User: A phenylalanine on a loop of elongation factor 1-beta from Thermoprotei marks the site for this nanobody. How do the two proteins meet?

Target: MVAMGRVVAIVRVLPEDVETPPERIIDAIKRSLPPETYEVLKTRVEPVAFGINAVYVWIAMPEDIEGGTSDLERRLTEAPGVSQIDVVSVSRLIE

Starting binder: QLQLVESGGGLVQPGGSLRLSCEASGFTSSIDISGWYRQAPGKQRELVAYIFSSGNANYADSVKGRFTISRDNAKNTVYLQMNSLRPEDTAIYYCAKAVGFGRGRDKLYWGKGTPVTVSS

The predicted pose of the binder on its target:
Amino acid sequence: MVAMGRVVAIVRVLPEDVETPPERIIDAIKRSLPPETYEVLKTRVEPVAFGINAVYVWIAMPEDIEGGTSDLERRLTEAPGVSQIDVVSVSRLIE
Amino acid sequence: QLQLVESGGGLVQPGGSLRLSCEASGFTSSIDISGWYRQAPGKQRELVAYIFSSGNANYADSVKGRFTISRDNAKNTVYLQMNSLRPEDTAIYYCAKAVGFGRGRDKLYWGKGTPVTVSS
């Protein structure tokens, strides 16, 4: 039996280049996250001013992972096409 | 209370310079996109420049080479240095800031505007 305690991190992702389609950024994020640890539950493209789209990503991860969101943040920041990220919330996943 | 307050507008002759400031107060996140729009009388509001909190900046073609956007994150202030001003730069200049807001939404905040008149 495997313990299933998880949290959902909501992450706001800002593109490096305004011409990169949000779909390409989402694909890069998914390829950058080990699926045994992180599960992308939902994505949302949020149009903002300036002709820019932010990408919001809901990511499930173990609640007891060492360092909290630090590894997640590092992987997201390193994903191709990502300029900056902001963890806007973390809450328990009720499954 | 979240506020954006512009300053530095005024009357200037063609070829002159002005520096606009936009001071943000009450914002808790340092990750944002900030920028300037302008609206001339009888025209639609148009983008002038924007800057990521990382410092990466972009400009409208009409201002490239004349205007420079910059930011001081420690002071929560964004600047627009306007050089080689032309009569067509006459407008009300508005500061705008886009920040992440819980539940996966962005919120766009606007200042009240600062008027700039370029006229002999």

Advisor: The structures and the changes in binding here all come from computation, not measurement. Numbering runs sequentially along each chain, without an antibody scheme.

That residue is target Phe50, surrounded by binder Ile33, Tyr37, Leu47, Tyr50 and Ala96. The binder's CDR1 loop reaches target Gln84 and Asp86, CDR2 meets target Ile52 and Gln84, and Asp106 in CDR3 forms a salt bridge with target Arg12.

User: Would p.Ala98Leu + p.Phe101Ser + p.Asp106Leu in the binder help or hurt the interaction?

Advisor: Help, by prediction, so this becomes the parent, the design that further mutations build on. In CDR3, Leu98 lies against target Val48, Ala49 and Phe50, whereas alanine made a backbone hydrogen bond to target Arg12. Binder Leu106 gives up the salt bridge but stays against target Arg12 and Val48, and binder position 101 remains peripheral. Covering nonpolar surface probably pays, though the pose also shifts and no mutation can be credited alone.

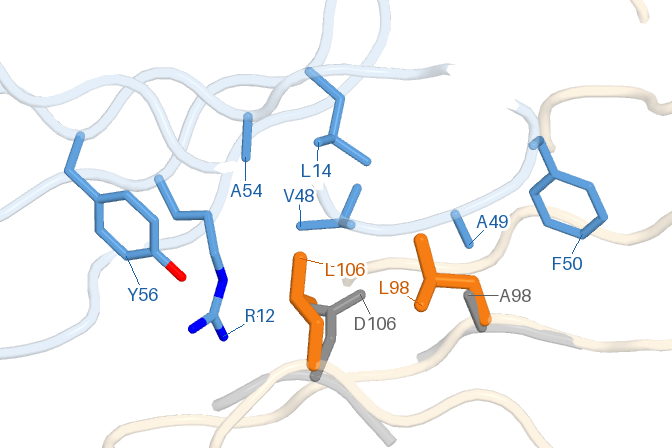
Mutations p.Asp106Leu + p.Ala98Leu, old side chains gray and new orange, near target Arg12, Val48 and Phe50 in blue, with the old binder laid onto the new pose. These views use one predicted model apiece and draw its polar contacts as dashes; the text counts only contacts that most of the models share.

User: I'm thinking about p.Ile33Leu + p.Asn58Thr + p.Leu106Asn. Worth it?

Advisor: Probably not; binding is predicted to fall sharply. No reliable pose emerges, so the new contacts are unknown. In the parent, CDR1 Ile33 touches target Leu14 and Phe50, while CDR2 Asn58 is marginal. Reshaping the former and making binder position 106 polar may disturb the hydrophobic fit.

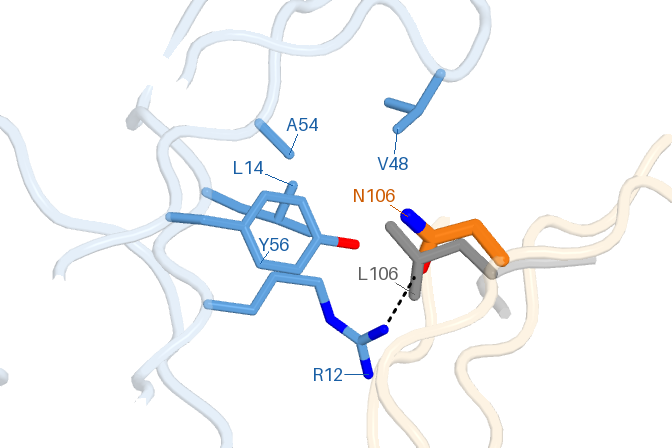
Mutation p.Leu106Asn with target Arg12, Val48 and Tyr56.

User: Is p.Ile31Tyr + p.Tyr50Trp + p.Arg103Leu better, worse or the same as the parent?

Advisor: Worse, as modelled. In CDR1, Tyr31 keeps target Leu14 but trades Ile85 and Asp86 for Gln84. In CDR2, Trp50 loses target Ile52, and in CDR3, Leu103 finds no lasting partner. The larger rings may fit less snugly.

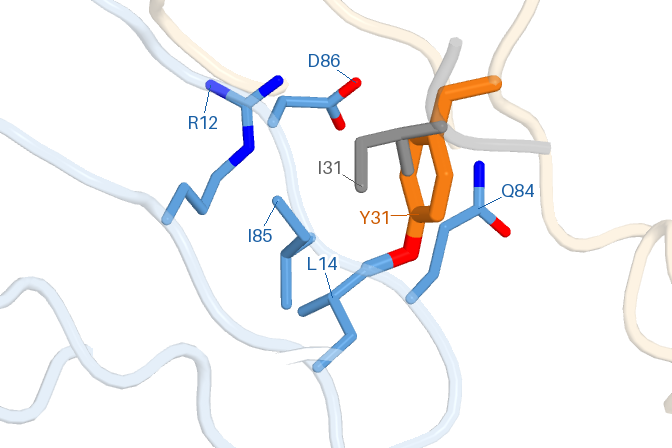
Mutation p.Ile31Tyr with target Leu14, Gln84, Ile85 and Asp86.

User: Would p.Val99Asp + p.Ser101Phe + p.Leu106Asp help or hurt?

Advisor: Hurt, the prediction says. In CDR3, positions 99 and 101 make little or no contact either way. Asp106 restores the salt bridge to target Arg12 but leaves Val48, and binder Leu98 loses target Phe50. Charge pairing apparently cannot replace that nonpolar contact.

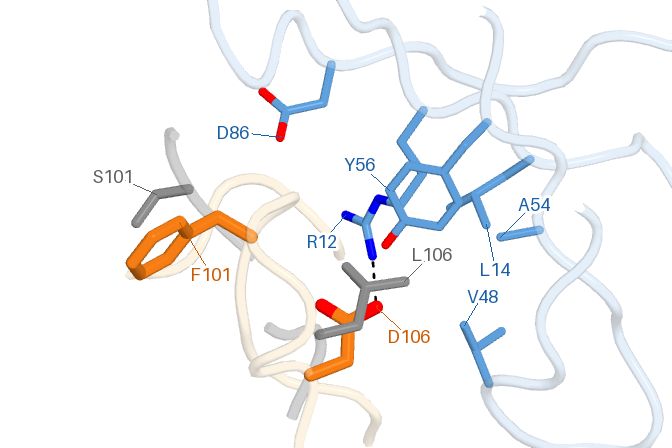
Mutations p.Leu106Asp + p.Ser101Phe with target Arg12, Val48 and Asp86.

User: Is p.Ser30Phe + p.Ile33Leu + p.Leu106Phe worth trying?

Advisor: Probably not; weaker binding is expected. In CDR1, Phe30 forfeits serine's hydrogen bond to target Asp86, and Leu33 exchanges target Leu14 for Ile52. Binder Phe106 keeps leucine's partners and adds target Ala54, but binder Leu98 slips off target Phe50. Extra hydrophobic bulk does not seem sufficient.

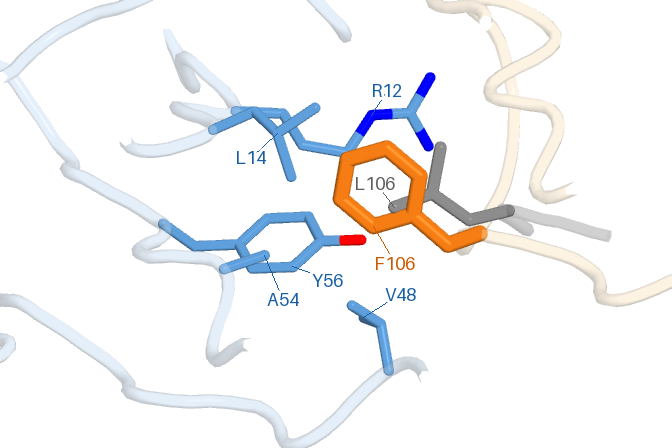
Mutation p.Leu106Phe with target Arg12, Val48 and Ala54.

User: How does p.Leu98Ile + p.Gly104Leu + p.Leu106Asn compare with the parent?

Advisor: Far worse in predicted binding, with no dependable pose. Both of these CDR3 leucines cover target Val48 in the parent, and binder Gly104 bonds through its backbone to target Arg12. Altered branching, added bulk or polarity could each upset that arrangement.

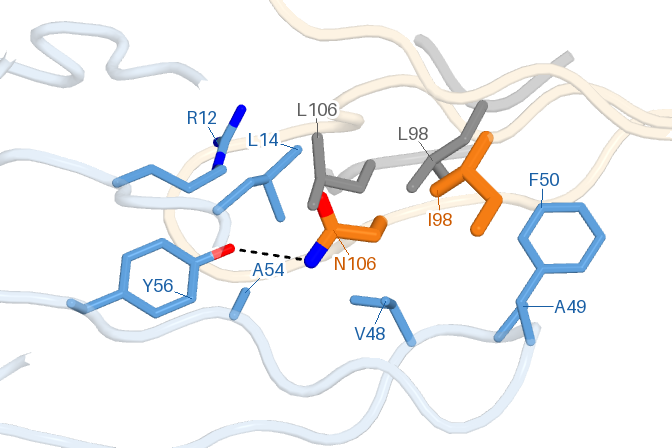
Mutations p.Leu106Asn + p.Leu98Ile with target Arg12, Val48 and Phe50.

User: Would p.Phe52Asp + p.Ser53Leu + p.Gly104Ser help or hurt?

Advisor: Help, as computed, and this is the new parent. In CDR2, Phe52 rested on target Glu16, Ser83 and Gln84; Asp52 instead hydrogen-bonds to that Ser83. Binder Leu53 settles against target Gln84, which serine only grazed, and CDR3 Ser104 preserves the backbone bond to target Arg12. A small polar group plausibly suits this polar edge better than a ring, though the mutations share the result.

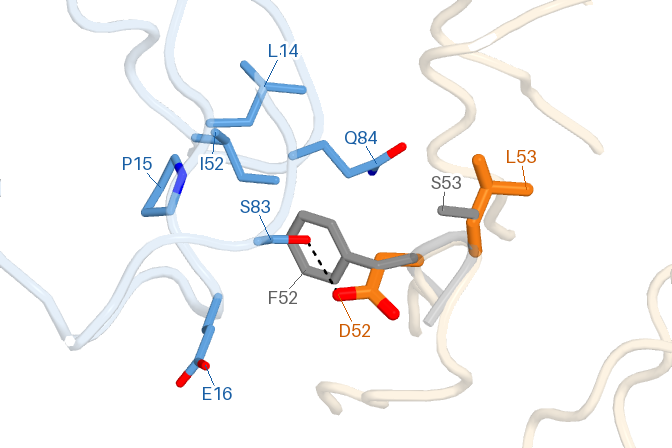
Mutations p.Phe52Asp + p.Ser53Leu with target Glu16, Ser83 and Gln84.

User: I'm considering p.Ile31Arg + p.Gly102Tyr + p.Leu108Val. Worth it?

Advisor: Probably not; a large loss is predicted, and the pose is uncertain. The parent's Ile31 touches target Leu14 and Asp86, its Gly102 backbone bonds to target Arg12 and Asp86, and its Leu108 covers target Ala49 and Phe50. Charge, bulk and shortening, respectively, could spoil these contacts.

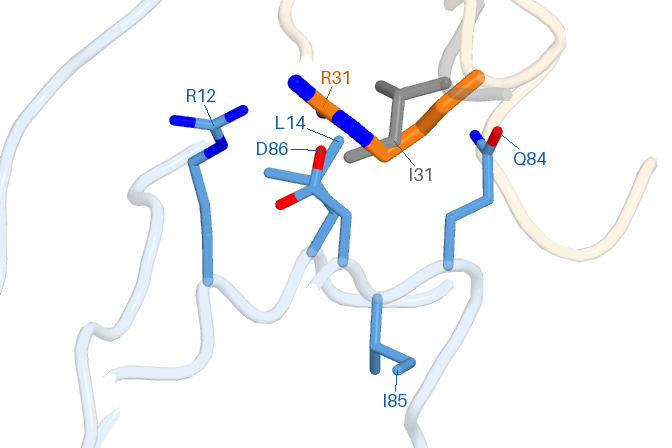
Mutation p.Ile31Arg, laid onto the parent's pose, with target Arg12, Leu14 and Asp86.

User: Is p.Ser30Met + p.Leu53Asp + p.Ser104Trp better, worse or the same?

Advisor: Much worse, by prediction. Binder Trp104 reaches target Ile10, Tyr56 and Trp58 but abandons the backbone bond to Arg12. Binder Met30 leans more fully on target Asp86, and binder Asp53 still meets target Gln84. Elsewhere, CDR2 loses a hydrogen bond to target Val18 and contact with Asp17. The new packing may not repay the lost bonds.

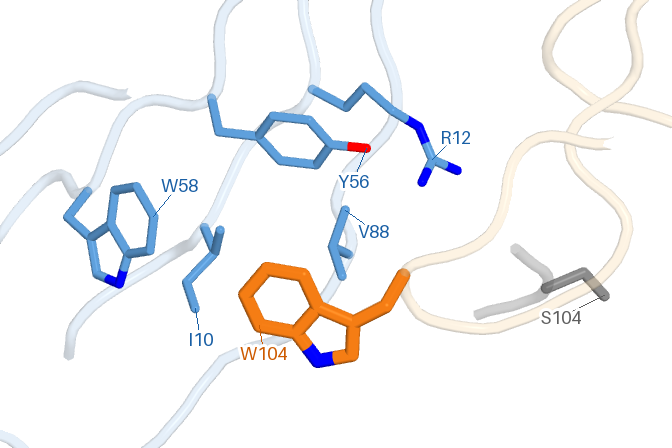
Mutation p.Ser104Trp with target Ile10, Tyr56 and Trp58, the old binder laid onto the new pose.

User: Would p.Ser101Phe + p.Ser104Pro + p.Leu106Asp help or hurt?

Advisor: Hurt badly, as modelled, leaving no trustworthy pose. All these CDR3 positions lie by target Arg12 in the parent. Proline restricts the backbone and might disrupt Ser104's hydrogen bond, while aspartate removes Leu106's nonpolar surface.

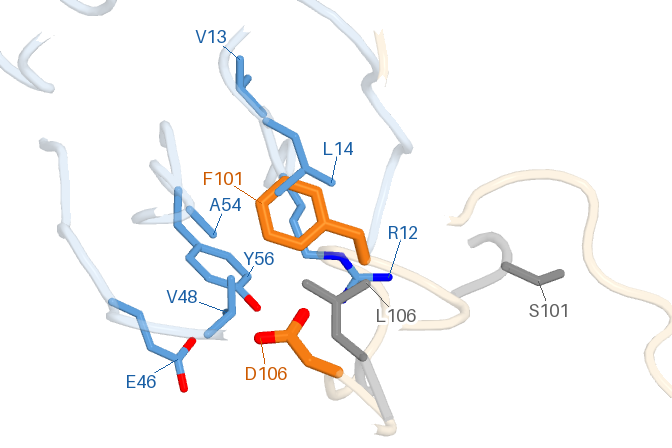
Mutations p.Ser101Phe + p.Leu106Asp, laid onto the parent's pose, with target Arg12, Glu46 and Val48.

User: What about p.Ile31Ser + p.Ala96Leu + p.Ser101Asn? Worthwhile?

Advisor: Probably not; predicted binding drops steeply, and the binder cannot be placed reliably. Serine may be too small and polar to replace Ile31 against target Leu14, and leucine may crowd target Phe50 where CDR3 Ala96 fits. Binder Ser101 has little contact to lose.

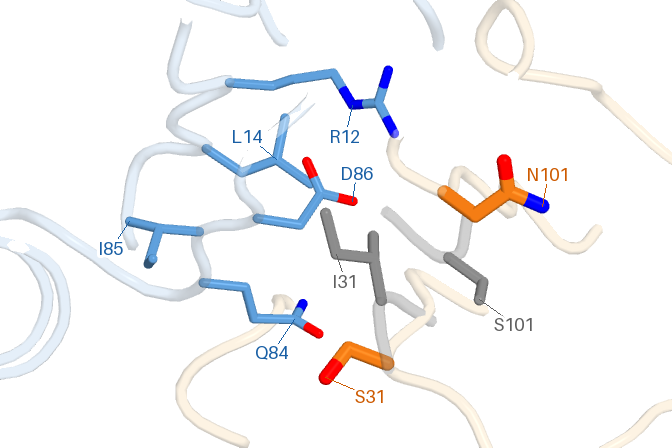
Mutations p.Ile31Ser + p.Ser101Asn, laid onto the parent's pose, with target Arg12, Leu14 and Asp86.

User: Is p.Gly102Trp + p.Ser104Gln + p.Leu106Glu better or worse than the parent, or the same?

Advisor: Far worse, by computation, with no settled pose to inspect. The parent holds target Arg12 through the backbone at Gly102 and Ser104 and the side chain of Leu106. Bulk and charge may be hard to accommodate in that stretch of CDR3.

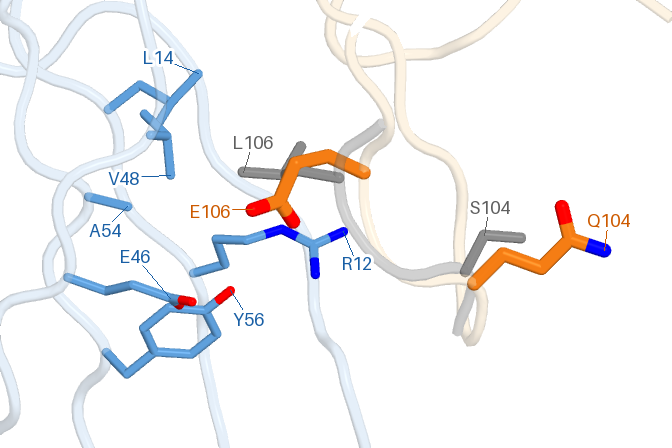
Mutations p.Leu106Glu + p.Ser104Gln, laid onto the parent's pose, with target Arg12, Glu46 and Val48.

User: Would p.Ser54Asn + p.Arg103Ser + p.Arg105Pro help or hurt?

Advisor: Help, according to the prediction, so this step supplies the new parent. CDR2 Asn54 hydrogen-bonds to the backbone of target Ser83, where serine had no stable contact. CDR3 Ser103 pairs backbone to backbone with target Val88, which arginine only brushed. Binder Pro105 skims target Arg12 as its predecessor did. The new bonds, a stiffer loop or less positive charge near that arginine could all contribute.

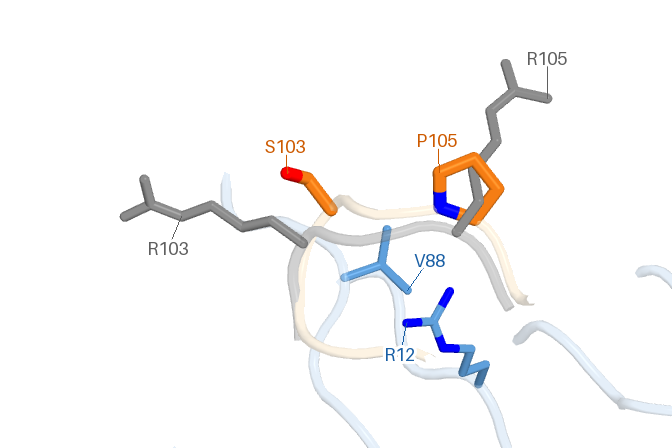
Mutations p.Arg103Ser + p.Arg105Pro with target Arg12 and Val88.

User: Is p.Ile33Tyr + p.Leu53Ser + p.Ala96Tyr worth a try?

Advisor: Probably not; much weaker binding is expected, with no convincing pose. Binder Ile33 and Ala96 both border target Phe50 in the parent, so tyrosines may overfill the space around it. Serine also removes the leucine that rests on target Gln84.

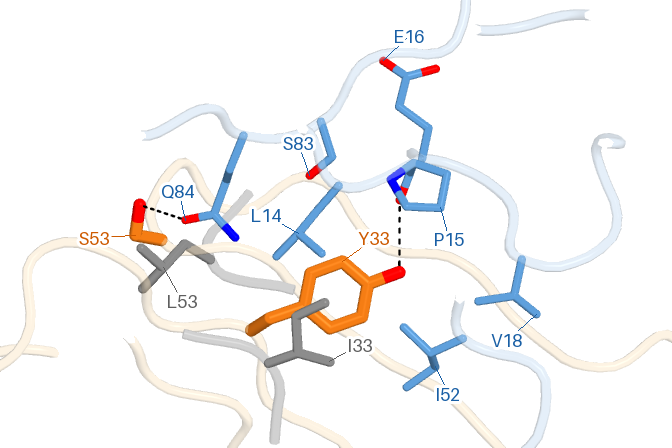
Mutations p.Ile33Tyr + p.Leu53Ser with target Leu14, Ile52 and Gln84.

User: Where does p.Asp32Tyr + p.Ile33Met + p.Ser34Met stand against the parent?

Advisor: Far below it in predicted binding. In CDR1, Tyr32 loses the backbone bond to target Gln84, Met33 keeps target Phe50 and Ile52 but drops Leu14, and Met34 stays marginal. Binder Ser30 and Ile31 also lose their hold on target Asp86, suggesting that the whole loop sits less well.

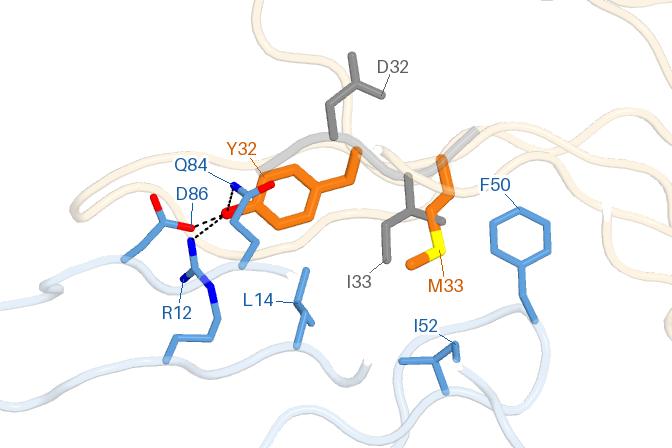
Mutations p.Ile33Met + p.Asp32Tyr with target Leu14, Phe50 and Gln84.

User: Would p.Asp32Tyr + p.Leu53Asp + p.Lys97Phe help or hurt?

Advisor: Hurt greatly, as computed. Binder Tyr32 lies on target Leu14 and Gln84 without the former backbone bond, and may displace binder Ile31, which loses target Leu14 and Asp86. Binder Asp53 retains little of leucine's contact with target Gln84, and CDR3 Phe97 lacks even lysine's faint touch on target Phe50.

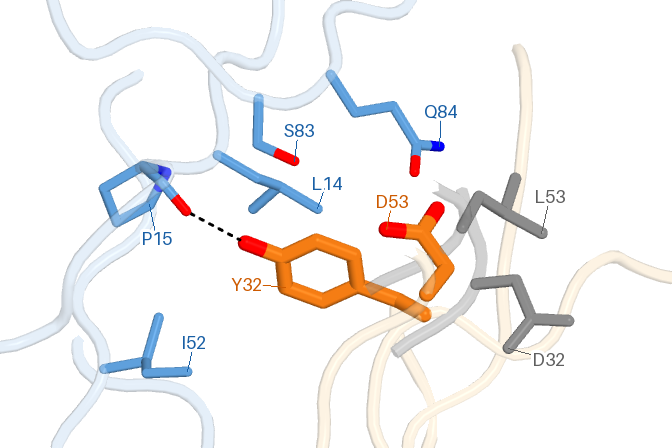
Mutations p.Asp32Tyr + p.Leu53Asp with target Leu14, Ser83 and Gln84.

User: I'm thinking about p.Ser30Gly + p.Leu53Ser + p.Leu98Ala. Worth it?

Advisor: Probably not; a large fall is predicted. Binder Ala98 hardly reaches the target's Val48 to Phe50 patch that leucine covered, and binder Gly30 loses the bond to target Asp86. Binder Ser53 swaps packing for a hydrogen bond to target Gln84, apparently too little compensation.

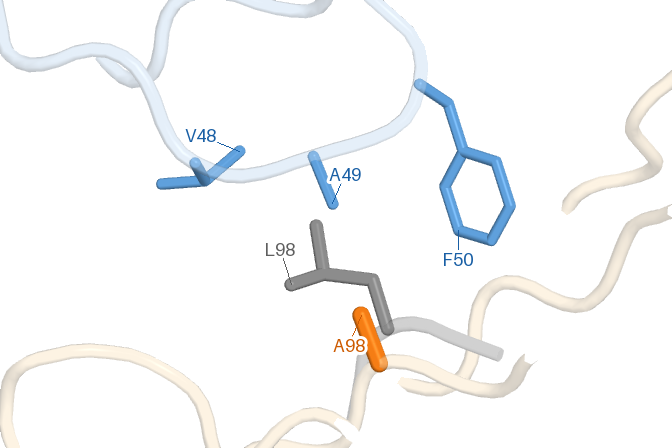
Mutation p.Leu98Ala with target Val48, Ala49 and Phe50.

User: Is p.Asp52Phe + p.Leu53Ser + p.Ser103Arg better, worse or the same?

Advisor: Worse, by prediction. These mutations restore starting residues. Binder Phe52 spreads over target Pro15, Glu16, Asp17, Ile52 and Ser83, and binder Ser53 bonds to target Gln84. However, binder positions 52 and 54 lose their bonds to target Ser83, as does 103 to target Val88. Those bonds seem to matter more than broad contact.

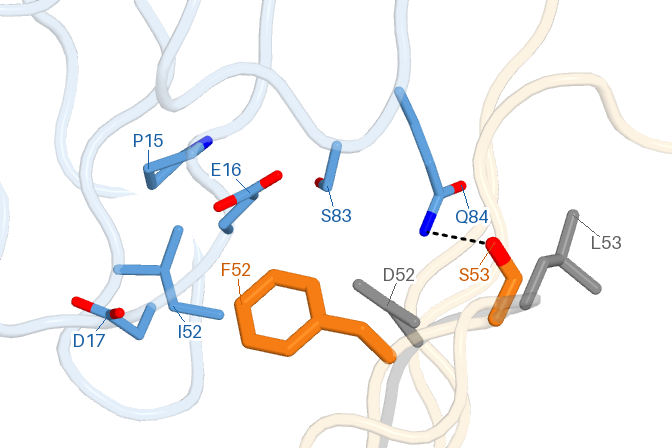
Mutations p.Asp52Phe + p.Leu53Ser with target Glu16, Ser83 and Gln84.

User: Would p.Ile31Tyr + p.Asn58Ser + p.Leu108Gly help or hurt?

Advisor: Hurt severely, as modelled, with the pose unresolved. Tyrosine may fit poorly where Ile31 nestles among target Leu14, Gln84, Ile85 and Asp86, and glycine removes the side chain that Leu108 lays over target Ala49 and Phe50. Binder Asn58 is only at the parent's rim.

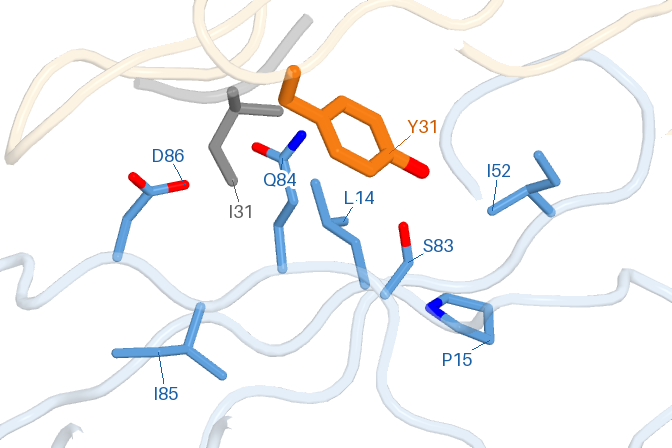
Mutation p.Ile31Tyr with target Leu14, Gln84, Ile85 and Asp86.

User: Which design comes out best?

Advisor: The one carrying p.Phe52Asp + p.Ser53Leu + p.Ser54Asn + p.Ala98Leu + p.Phe101Ser + p.Arg103Ser + p.Gly104Ser + p.Arg105Pro + p.Asp106Leu. Its predicted binding is far better than the start's, with moderate confidence in the modelled interface.

Final binder: QLQLVESGGGLVQPGGSLRLSCEASGFTSSIDISGWYRQAPGKQRELVAYIDLNGNANYADSVKGRFTISRDNAKNTVYLQMNSLRPEDTAIYYCAKLVGSGSSPLKLYWGKGTPVTVSS

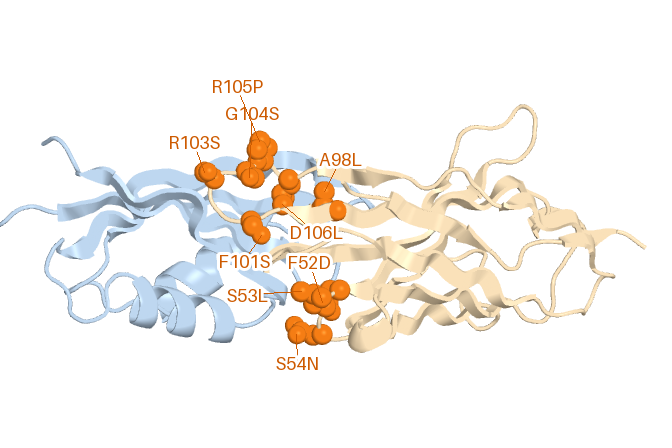
The whole final complex, target pale blue and binder pale orange, with side chains that differ from the start as orange spheres.

User: So what does this target want from a binder?

Advisor: The predictions favor a close hydrophobic fit around target Phe50, from binder Ile33, Tyr37, Leu47, Tyr50, a small Ala96, Leu98 and Leu108. They also favor aliphatic side chains at binder Ile31, against target Leu14, and binder Leu106, against target Arg12 and Val48.

Beyond that core, they favor compact polar side chains: binder Ser30 for target Asp86, and binder Asp52 and Asn54 for target Ser83, with Leu53 between them covering target Gln84. Binder Asp32 and Gly102 to Ser104 supply backbone bonds to target Gln84, Arg12, Asp86 and Val88.

Since every step combines mutations, lessons about single positions are inferences. Still, the predictions disfavor designs with aromatic rings at binder positions 30 to 33, bulk at 96, 102 or 104, shortened side chains at 98 or 108, or a polar or acidic residue at 106.